Changing a nanobody's interface with a MarR family regulator

The target is a bacterial DNA-binding transcriptional regulator of the MarR family.

Target sequence: MNSRKFFYDFGKALYHVDSFYDEFAKQSNVSSSLLWVLYALNDGNSHTQIEISNDWELPKTTVNTVIKDIQKEGYVELVPIKGKRREMSIVLTESGKAFADNVLSDLYRKEEEVFKLLSPKEQEIVMVLEKLARKLKEED

Starting nanobody, numbered sequentially: QLQLVESGGGLVQAGGSMRLSCAASGSISNITFGWHRQAPGKQRELVAAIAIDSTLYDDSVKGRFTISRDNTKNTVYLQMNSLKVEDTAVYYCARRGADGDDEDYWGQGTQVTVSS

Here is the predicted structure of the unmutated complex.
Amino acid sequence: MNSRKFFYDFGKALYHVDSFYDEFAKQSNVSSSLLWVLYALNDGNSHTQIEISNDWELPKTTVNTVIKDIQKEGYVELVPIKGKRREMSIVLTESGKAFADNVLSDLYRKEEEVFKLLSPKEQEIVMVLEKLARKLKEED
Amino acid sequence: QLQLVESGGGLVQAGGSMRLSCAASGSISNITFGWHRQAPGKQRELVAAIAIDSTLYDDSVKGRFTISRDNTKNTVYLQMNSLKVEDTAVYYCARRGADGDDEDYWGQGTQVTVSS
Repeated sequence: MNSRKFFYDFGKALYHVDSFYDEFAKQSNVSSSLLWVLYALNDGNSHTQIEISNDWELPKTTVNTVIKDIQKEGYVELVPIKGKRREMSIVLTESGKAFADNVLSDLYRKEEEVFKLLSPKEQEIVMVLEKLARKLKEED
Repeated sequence: QLQLVESGGGLVQAGGSMRLSCAASGSISNITFGWHRQAPGKQRELVAAIAIDSTLYDDSVKGRFTISRDNTKNTVYLQMNSLKVEDTAVYYCARRGADGDDEDYWGQGTQVTVSS
């Protein structure tokens, strides 16, 4: 295995995984951007727009547009952060949680089914992917 | 352009109560609002905020102040009880935009003076 072969096969595998999520969003009648913003927010924690943008590699303008849209629907609220004057945290409202659960419940079930097929060793791929991403983005 | 007008300030004795009002020129539904205050020589500080499901209070006013809203009247309120001399400040109503700092709207402020 040389680096050319490894990264070629790696790229194909990533696109196969990504295509599942794109199709799920399409079949759920939500944009991919909305899917990922809901996924990011539905972890029981608060997040900032900058965190969502950076953590999920979504353009800042895209995140802002999605957040404004779902705020208008009452699905999220903006809450001041103690000690910060400019930044607001984004929290799913009660109705936003219900909406997110409705969109994501079948996805979570599919993910749980697939996760059970992975050995503990195979689950360590997350750490390898994080290392690869960090090393590829490092400036010399 | 959203306009915010505060009212209800004035002079009150320590231990007294006062209610501030913030009238908005447009709909306030689903929008987070805050009351801020600025004492002489100090920076403006957040006192209370109200969102859809959440409220937030600075530790110095918790249990004494209550923020509320009436969406049908496009008005946000601050009920201030058990007032102290250190609560003396100009109180500002503010709206924070969805994308943070770029769309903040502030009222002109209302003076609250608490005498001993």

All structures and binding outcomes here are computed predictions, and none comes from an experiment.

The first mutant changes the nanobody's serine 54 to valine and glycine 100 to glutamate, and is expected to be a stronger binder. In CDR2, Val54 keeps a backbone hydrogen bond to target Glu77 and trades serine's side-chain bond for packing against target Glu77 and Val79. In CDR3, Glu100 rests on target Arg86, which glycine only grazed, and hydrogen-bonds to it through the backbone. Either change could be responsible, and both enter the template, the best design so far.

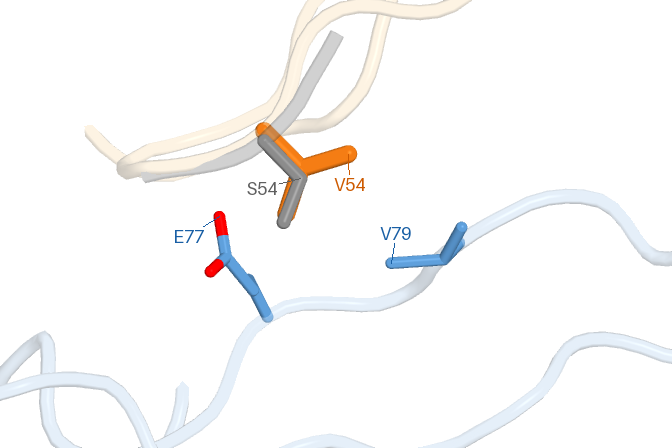
Serine 54 to valine beside target Glu77 and Val79, with the old side chain gray, the new one orange and target residues blue. Dashes in these pictures mark polar contacts in a single prediction; a bond that most other predictions lack is treated as absent in the text.

Changing isoleucine 52 to asparagine and leucine 56 to tyrosine is expected to give a much weaker binder. In the template, Ile52 lies against target Gly74, Glu77 and Thr93, and Leu56 against target Val79 and Pro80. The mutant cannot be placed reliably, perhaps because more polar side chains disturb this CDR2 packing.

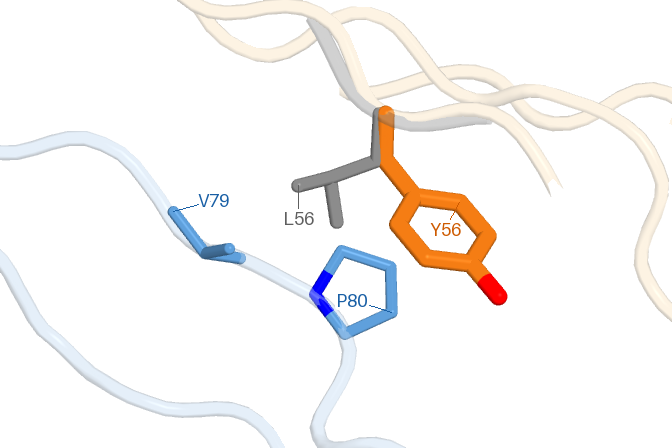
Leucine 56 to tyrosine, overlaid on the template's pose near target Val79 and Pro80.

With threonine 32 to tyrosine and glutamate 100 to aspartate, the nanobody is expected to be a far weaker binder. Thr32, in CDR1, hydrogen-bonds to the backbone of target Leu78 and nestles against that residue and Met88. No dependable complex emerges; a ring may not fit here, or the shorter aspartate may lose contact with target Arg86.

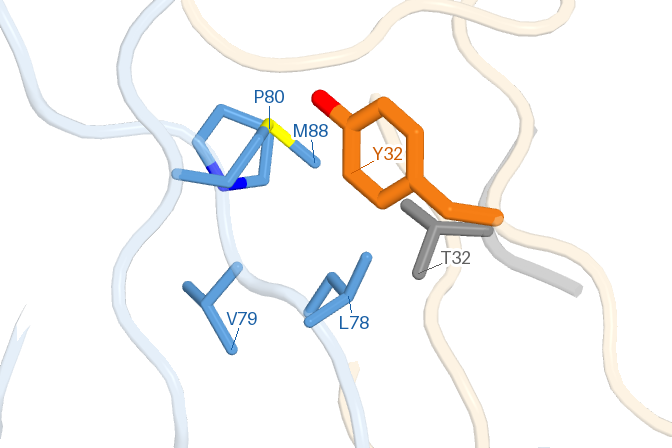
Threonine 32 to tyrosine, overlaid on the template's pose near target Leu78 and Met88.

Threonine 32 to leucine with alanine 51 to tyrosine is also expected to make a much weaker binder. Leucine lacks threonine's hydroxyl, and tyrosine needs far more room than the alanine resting against target Glu77. Either could matter, but the mutant's position is too uncertain to tell.

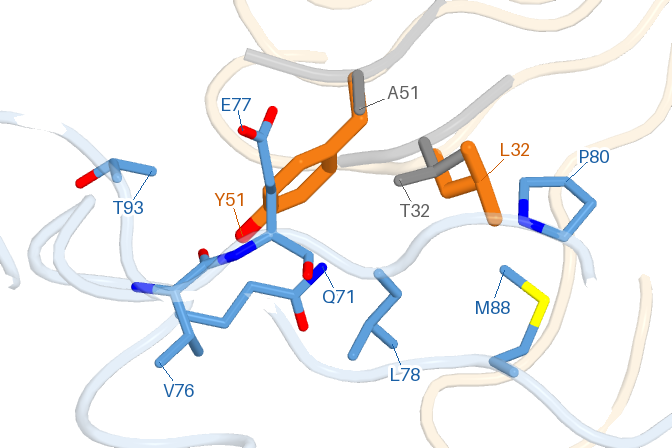
Threonine 32 to leucine and alanine 51 to tyrosine, overlaid on the template's pose near target Glu77, Leu78 and Met88.

On its own, aspartate 53 to tyrosine is expected to yield a far weaker binder. Asp53, in CDR2, contacts target Thr93 and hydrogen-bonds to target Glu77 and the Glu94 backbone. With tyrosine there is no trustworthy placement, suggesting that a bulky, uncharged ring suits this polar spot poorly.

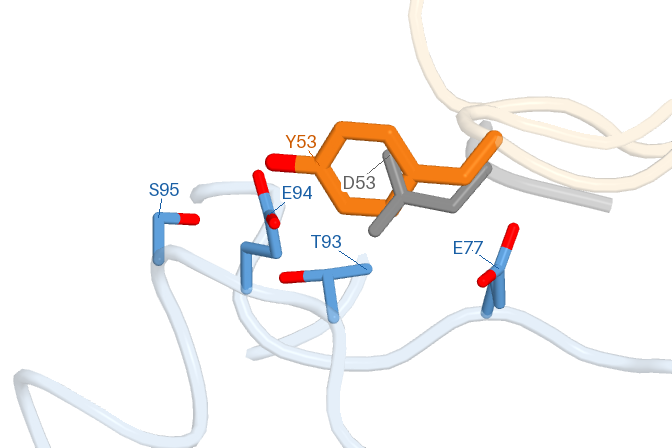
Aspartate 53 to tyrosine, overlaid on the template's pose near target Glu77, Thr93 and Glu94.

The mutant carrying aspartate 53 to glutamate is expected to be a stronger binder, and becomes the template. The longer acid keeps the same hydrogen bonds and packing, while sitting near the negative charge of target Glu94 as well as Glu77. These contacts do not explain the gain.

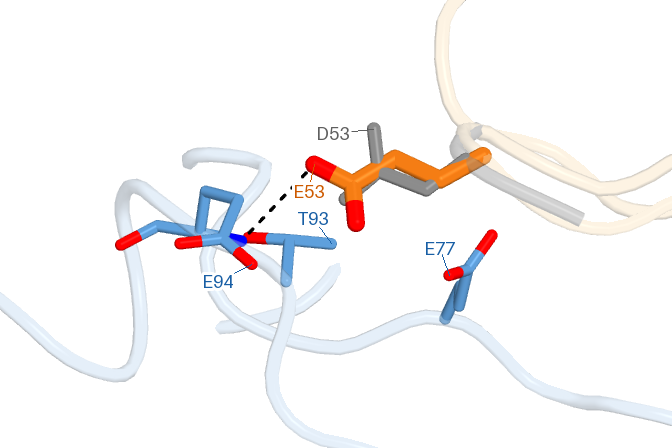
Aspartate 53 to glutamate beside target Glu77, Thr93 and Glu94.

Leucine 56 to isoleucine plus glycine 97 to histidine is expected to produce a weaker binder. Ile56 still meets target Val79 and Pro80, and His97, like glycine, makes little contact. Elsewhere, binder Asp102 loses its hydrogen bond to target Asn64, which may outweigh gains such as a salt bridge from binder Asp59 to target Lys82.

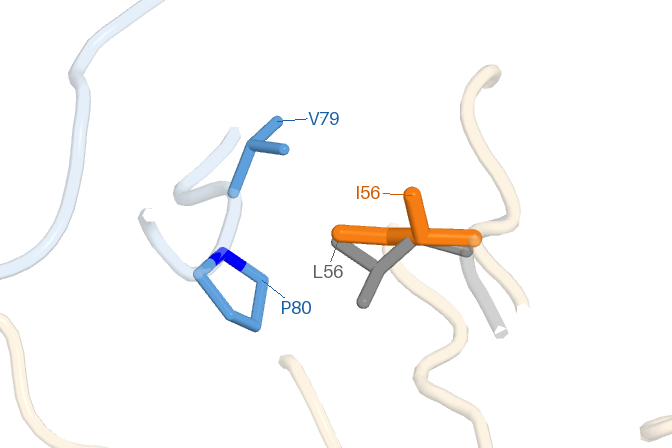
Leucine 56 to isoleucine beside target Val79 and Pro80.

Next come threonine 32 to isoleucine and aspartate 102 to serine, a pair expected to make a much weaker binder. No reliable arrangement is predicted. Isoleucine keeps threonine's branching without its hydroxyl, while serine lacks the charge that paired Asp102 with target Lys68, so lost polar contacts are a plausible cause.

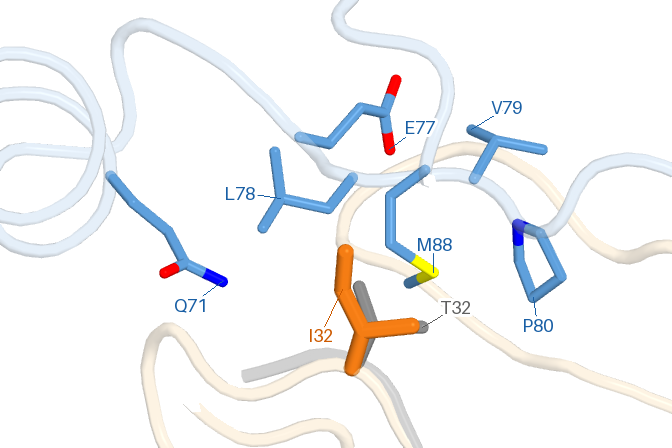
Threonine 32 to isoleucine, overlaid on the template's pose near target Leu78 and Met88.

After changing isoleucine 52 to threonine and aspartate 102 to glutamate, a far weaker binder is expected. Thr52 retains target Glu77 and Thr93 but no longer covers Gly74. Glu102, though still acidic, loses the links to target Asn64 and Lys68, and binder Asp99 takes over the Asn64 bond. Side-chain size may matter at either position.

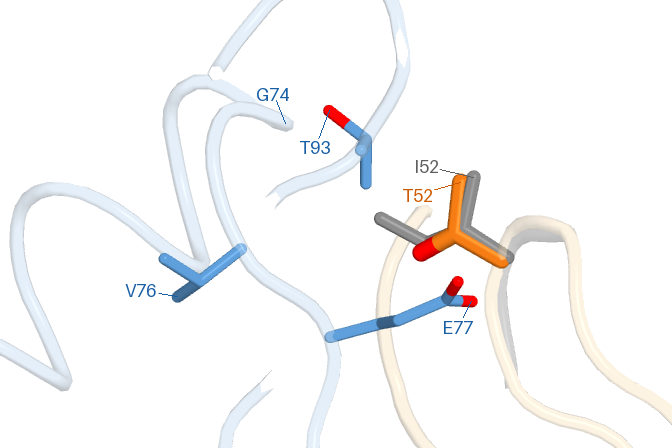
Isoleucine 52 to threonine beside target Gly74, Glu77 and Thr93.

A mutant with alanine 98 to threonine and aspartate 99 to leucine is expected to be a weaker binder. Thr98 exchanges packing against target Lys68 for a hydrogen bond to target Asn64, and Leu99 reaches target Ile50. Binder Asp102 meanwhile loses its Asn64 bond, so the new CDR3 contacts may displace better ones.

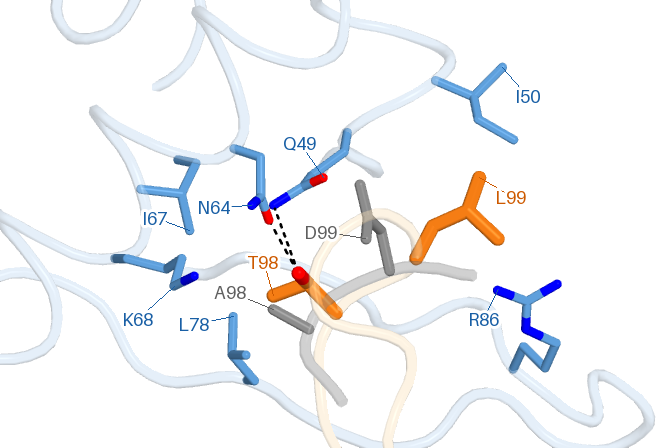
Alanine 98 to threonine and aspartate 99 to leucine beside target Ile50, Asn64 and Lys68.

Combining glutamate 53 to isoleucine with glutamate 100 to aspartate is expected to give a much weaker binder. One change puts hydrocarbon at the polar site by target Glu94, and the other shortens an acid that forms a salt bridge with target Arg86. The new contacts cannot be modelled reliably.

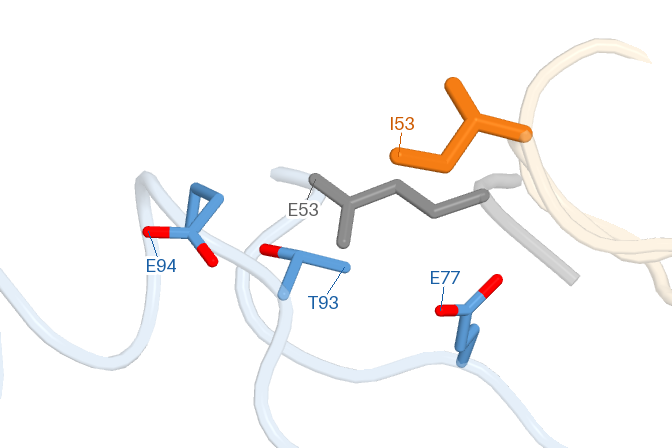
Glutamate 53 to isoleucine, overlaid on the template's pose near target Glu77, Thr93 and Glu94.

Glutamate 53 to phenylalanine with glutamate 100 to leucine is likewise expected to make a far weaker binder. Both acids become hydrophobic, ruling out that salt bridge to target Arg86, and no clear binding position emerges. The earlier tyrosine mutant suggests that a ring at 53 could be enough.

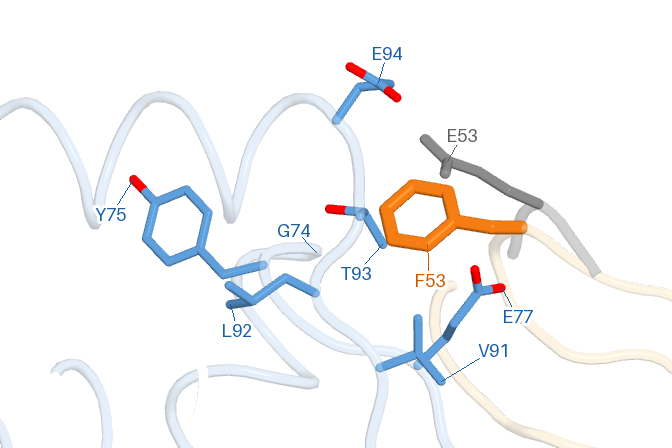
Glutamate 53 to phenylalanine, overlaid on the template's pose near target Glu77, Thr93 and Glu94.

With leucine 56 to tyrosine and aspartate 104 to glutamate, the mutant is expected to be about as strong a binder as the template, which stays unchanged. Tyr56 keeps target Pro80 but loses Val79, and residue 104 remains peripheral. New contacts from binder Asp59 to target Lys82 and binder Ala98 to target Leu78 may compensate. This tolerance points toward Asn52 as the problem in the earlier Tyr56 mutant.

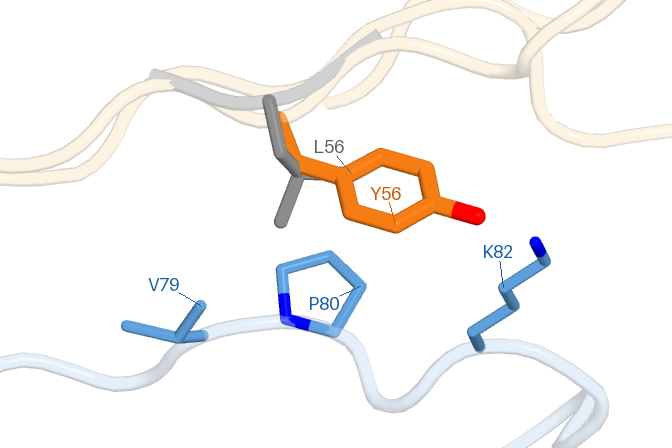
Leucine 56 to tyrosine beside target Val79, Pro80 and Lys82.

Changing asparagine 30 to leucine and alanine 49 to valine is expected to yield a much weaker binder. In CDR1, hydrogen bonds to target Gln71 and the Lys72 backbone give way to packing against Lys72 and Gly74. Val49 still meets target Pro80, but binder Thr32 and Leu56 lose packing, suggesting that the nanobody sits less snugly.

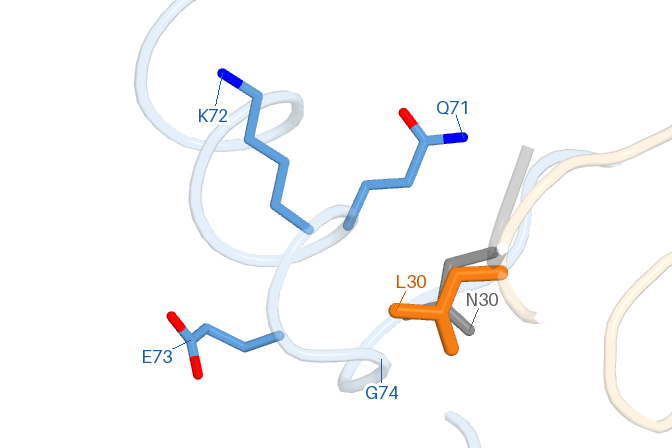
Asparagine 30 to leucine beside target Gln71, Lys72 and Gly74.

Alanine 51 to glycine together with valine 54 to arginine is expected to give a stronger binder. Gly51 largely withdraws from target Glu77, while Arg54 forms a salt bridge with that acid and lies against target Val91. A positive charge plausibly suits this acidic patch, and glycine may make room, though neither change is tested alone. Both join the template.

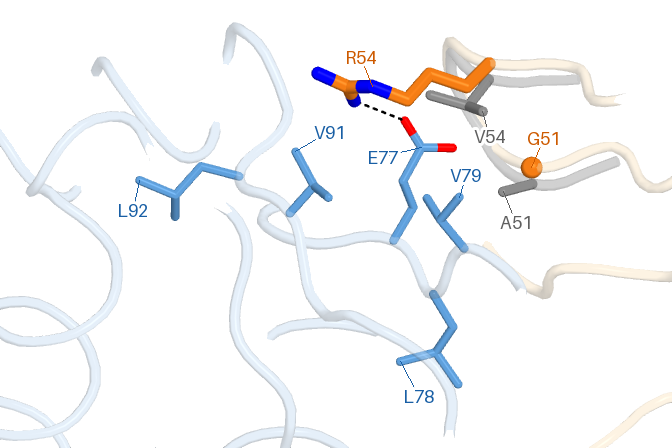
Alanine 51 to glycine and valine 54 to arginine beside target Glu77, Val79 and Val91.

For aspartate 99 to arginine plus glutamate 100 to arginine, the expectation is a far weaker binder. In the template, Asp99 hydrogen-bonds to target Gln49 and Glu100 leans on target Arg86. The mutant has no reliable placement, possibly because the target's nearby arginines and lysines repel the new positive charges.

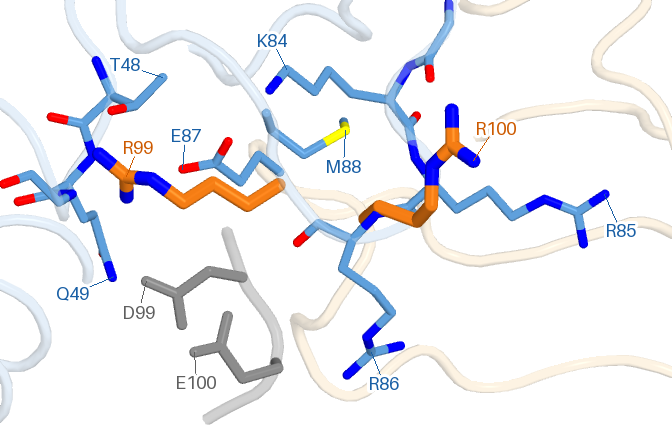
Aspartate 99 and glutamate 100 to arginine, overlaid on the template's pose near target Gln49, Arg85 and Arg86.

The mutant with glutamate 53 to histidine and glycine 97 to phenylalanine is expected to be a much weaker binder. Its position on the target is uncertain. Another ring replaces the acid beside target Thr93 and Glu94, and phenylalanine may crowd target Leu78 and Met88, which glycine only brushed.

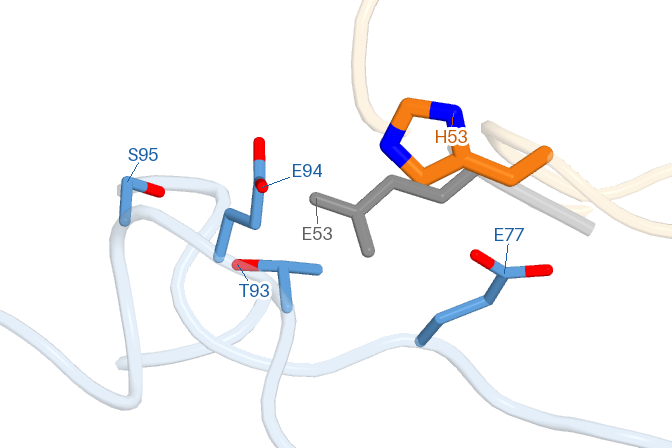
Glutamate 53 to histidine beside target Glu77, Thr93 and Glu94.

Isoleucine 31 to tyrosine with glutamate 53 to aspartate is expected to make a stronger binder, and both changes are kept. In CDR1, Tyr31 settles against target Gln71, which isoleucine hardly reached. Asp53 preserves the hydrogen bonds but stops packing against target Glu94. Since glutamate was preferred earlier, tyrosine is the likelier contributor, though this pairing cannot establish that.

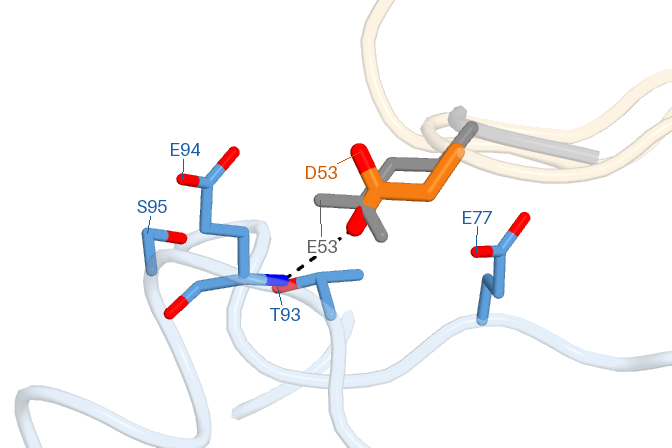
Glutamate 53 to aspartate beside target Glu77, Thr93 and Glu94.

That mutant is the best overall and is expected to be a much stronger binder than the starting nanobody, from which it differs at Tyr31, Gly51, Arg54 and Glu100.

Final sequence: QLQLVESGGGLVQAGGSMRLSCAASGSISNYTFGWHRQAPGKQRELVAAIGIDRTLYDDSVKGRFTISRDNTKNTVYLQMNSLKVEDTAVYYCARRGADEDDEDYWGQGTQVTVSS

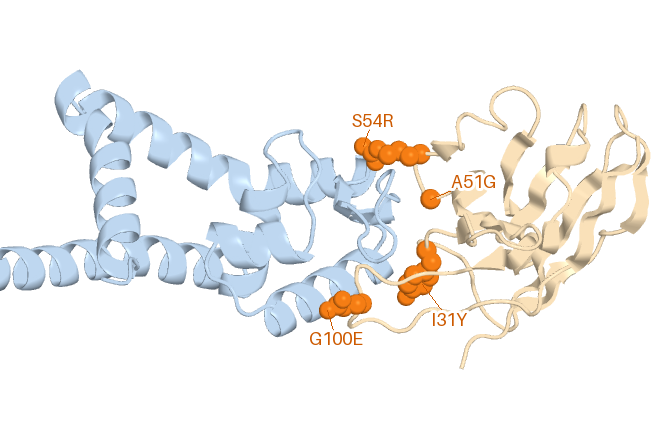
The final complex, with the target pale blue, the binder pale orange and side chains that differ from the start as orange spheres.

The predictions favor a binder that gathers CDR1 and CDR2 around the target strand carrying Glu77 and Leu78. In CDR2, that means hydrophobic Ile52, either acid at 53 despite the neighboring negative charges, and a small residue at 51 alongside Arg54, which pairs with target Glu77. In CDR1, they favor Asn30 and Thr32 for hydrogen bonds to the target backbone, with an aromatic residue at 31.

They also favor an acidic CDR3. In the final model, binder Asp99 and Asp101 pair with target Lys60, Glu100 rests on target Arg86, and Asp102 holds target Asn64 and Lys68.

The clearest thing to avoid is a bulky ring at binder position 53. Paired changes also argue, less directly, against larger side chains at 32 or 97, small polar ones at 52, leucine at 30, replacing Asp102, and positive charges at 99 and 100.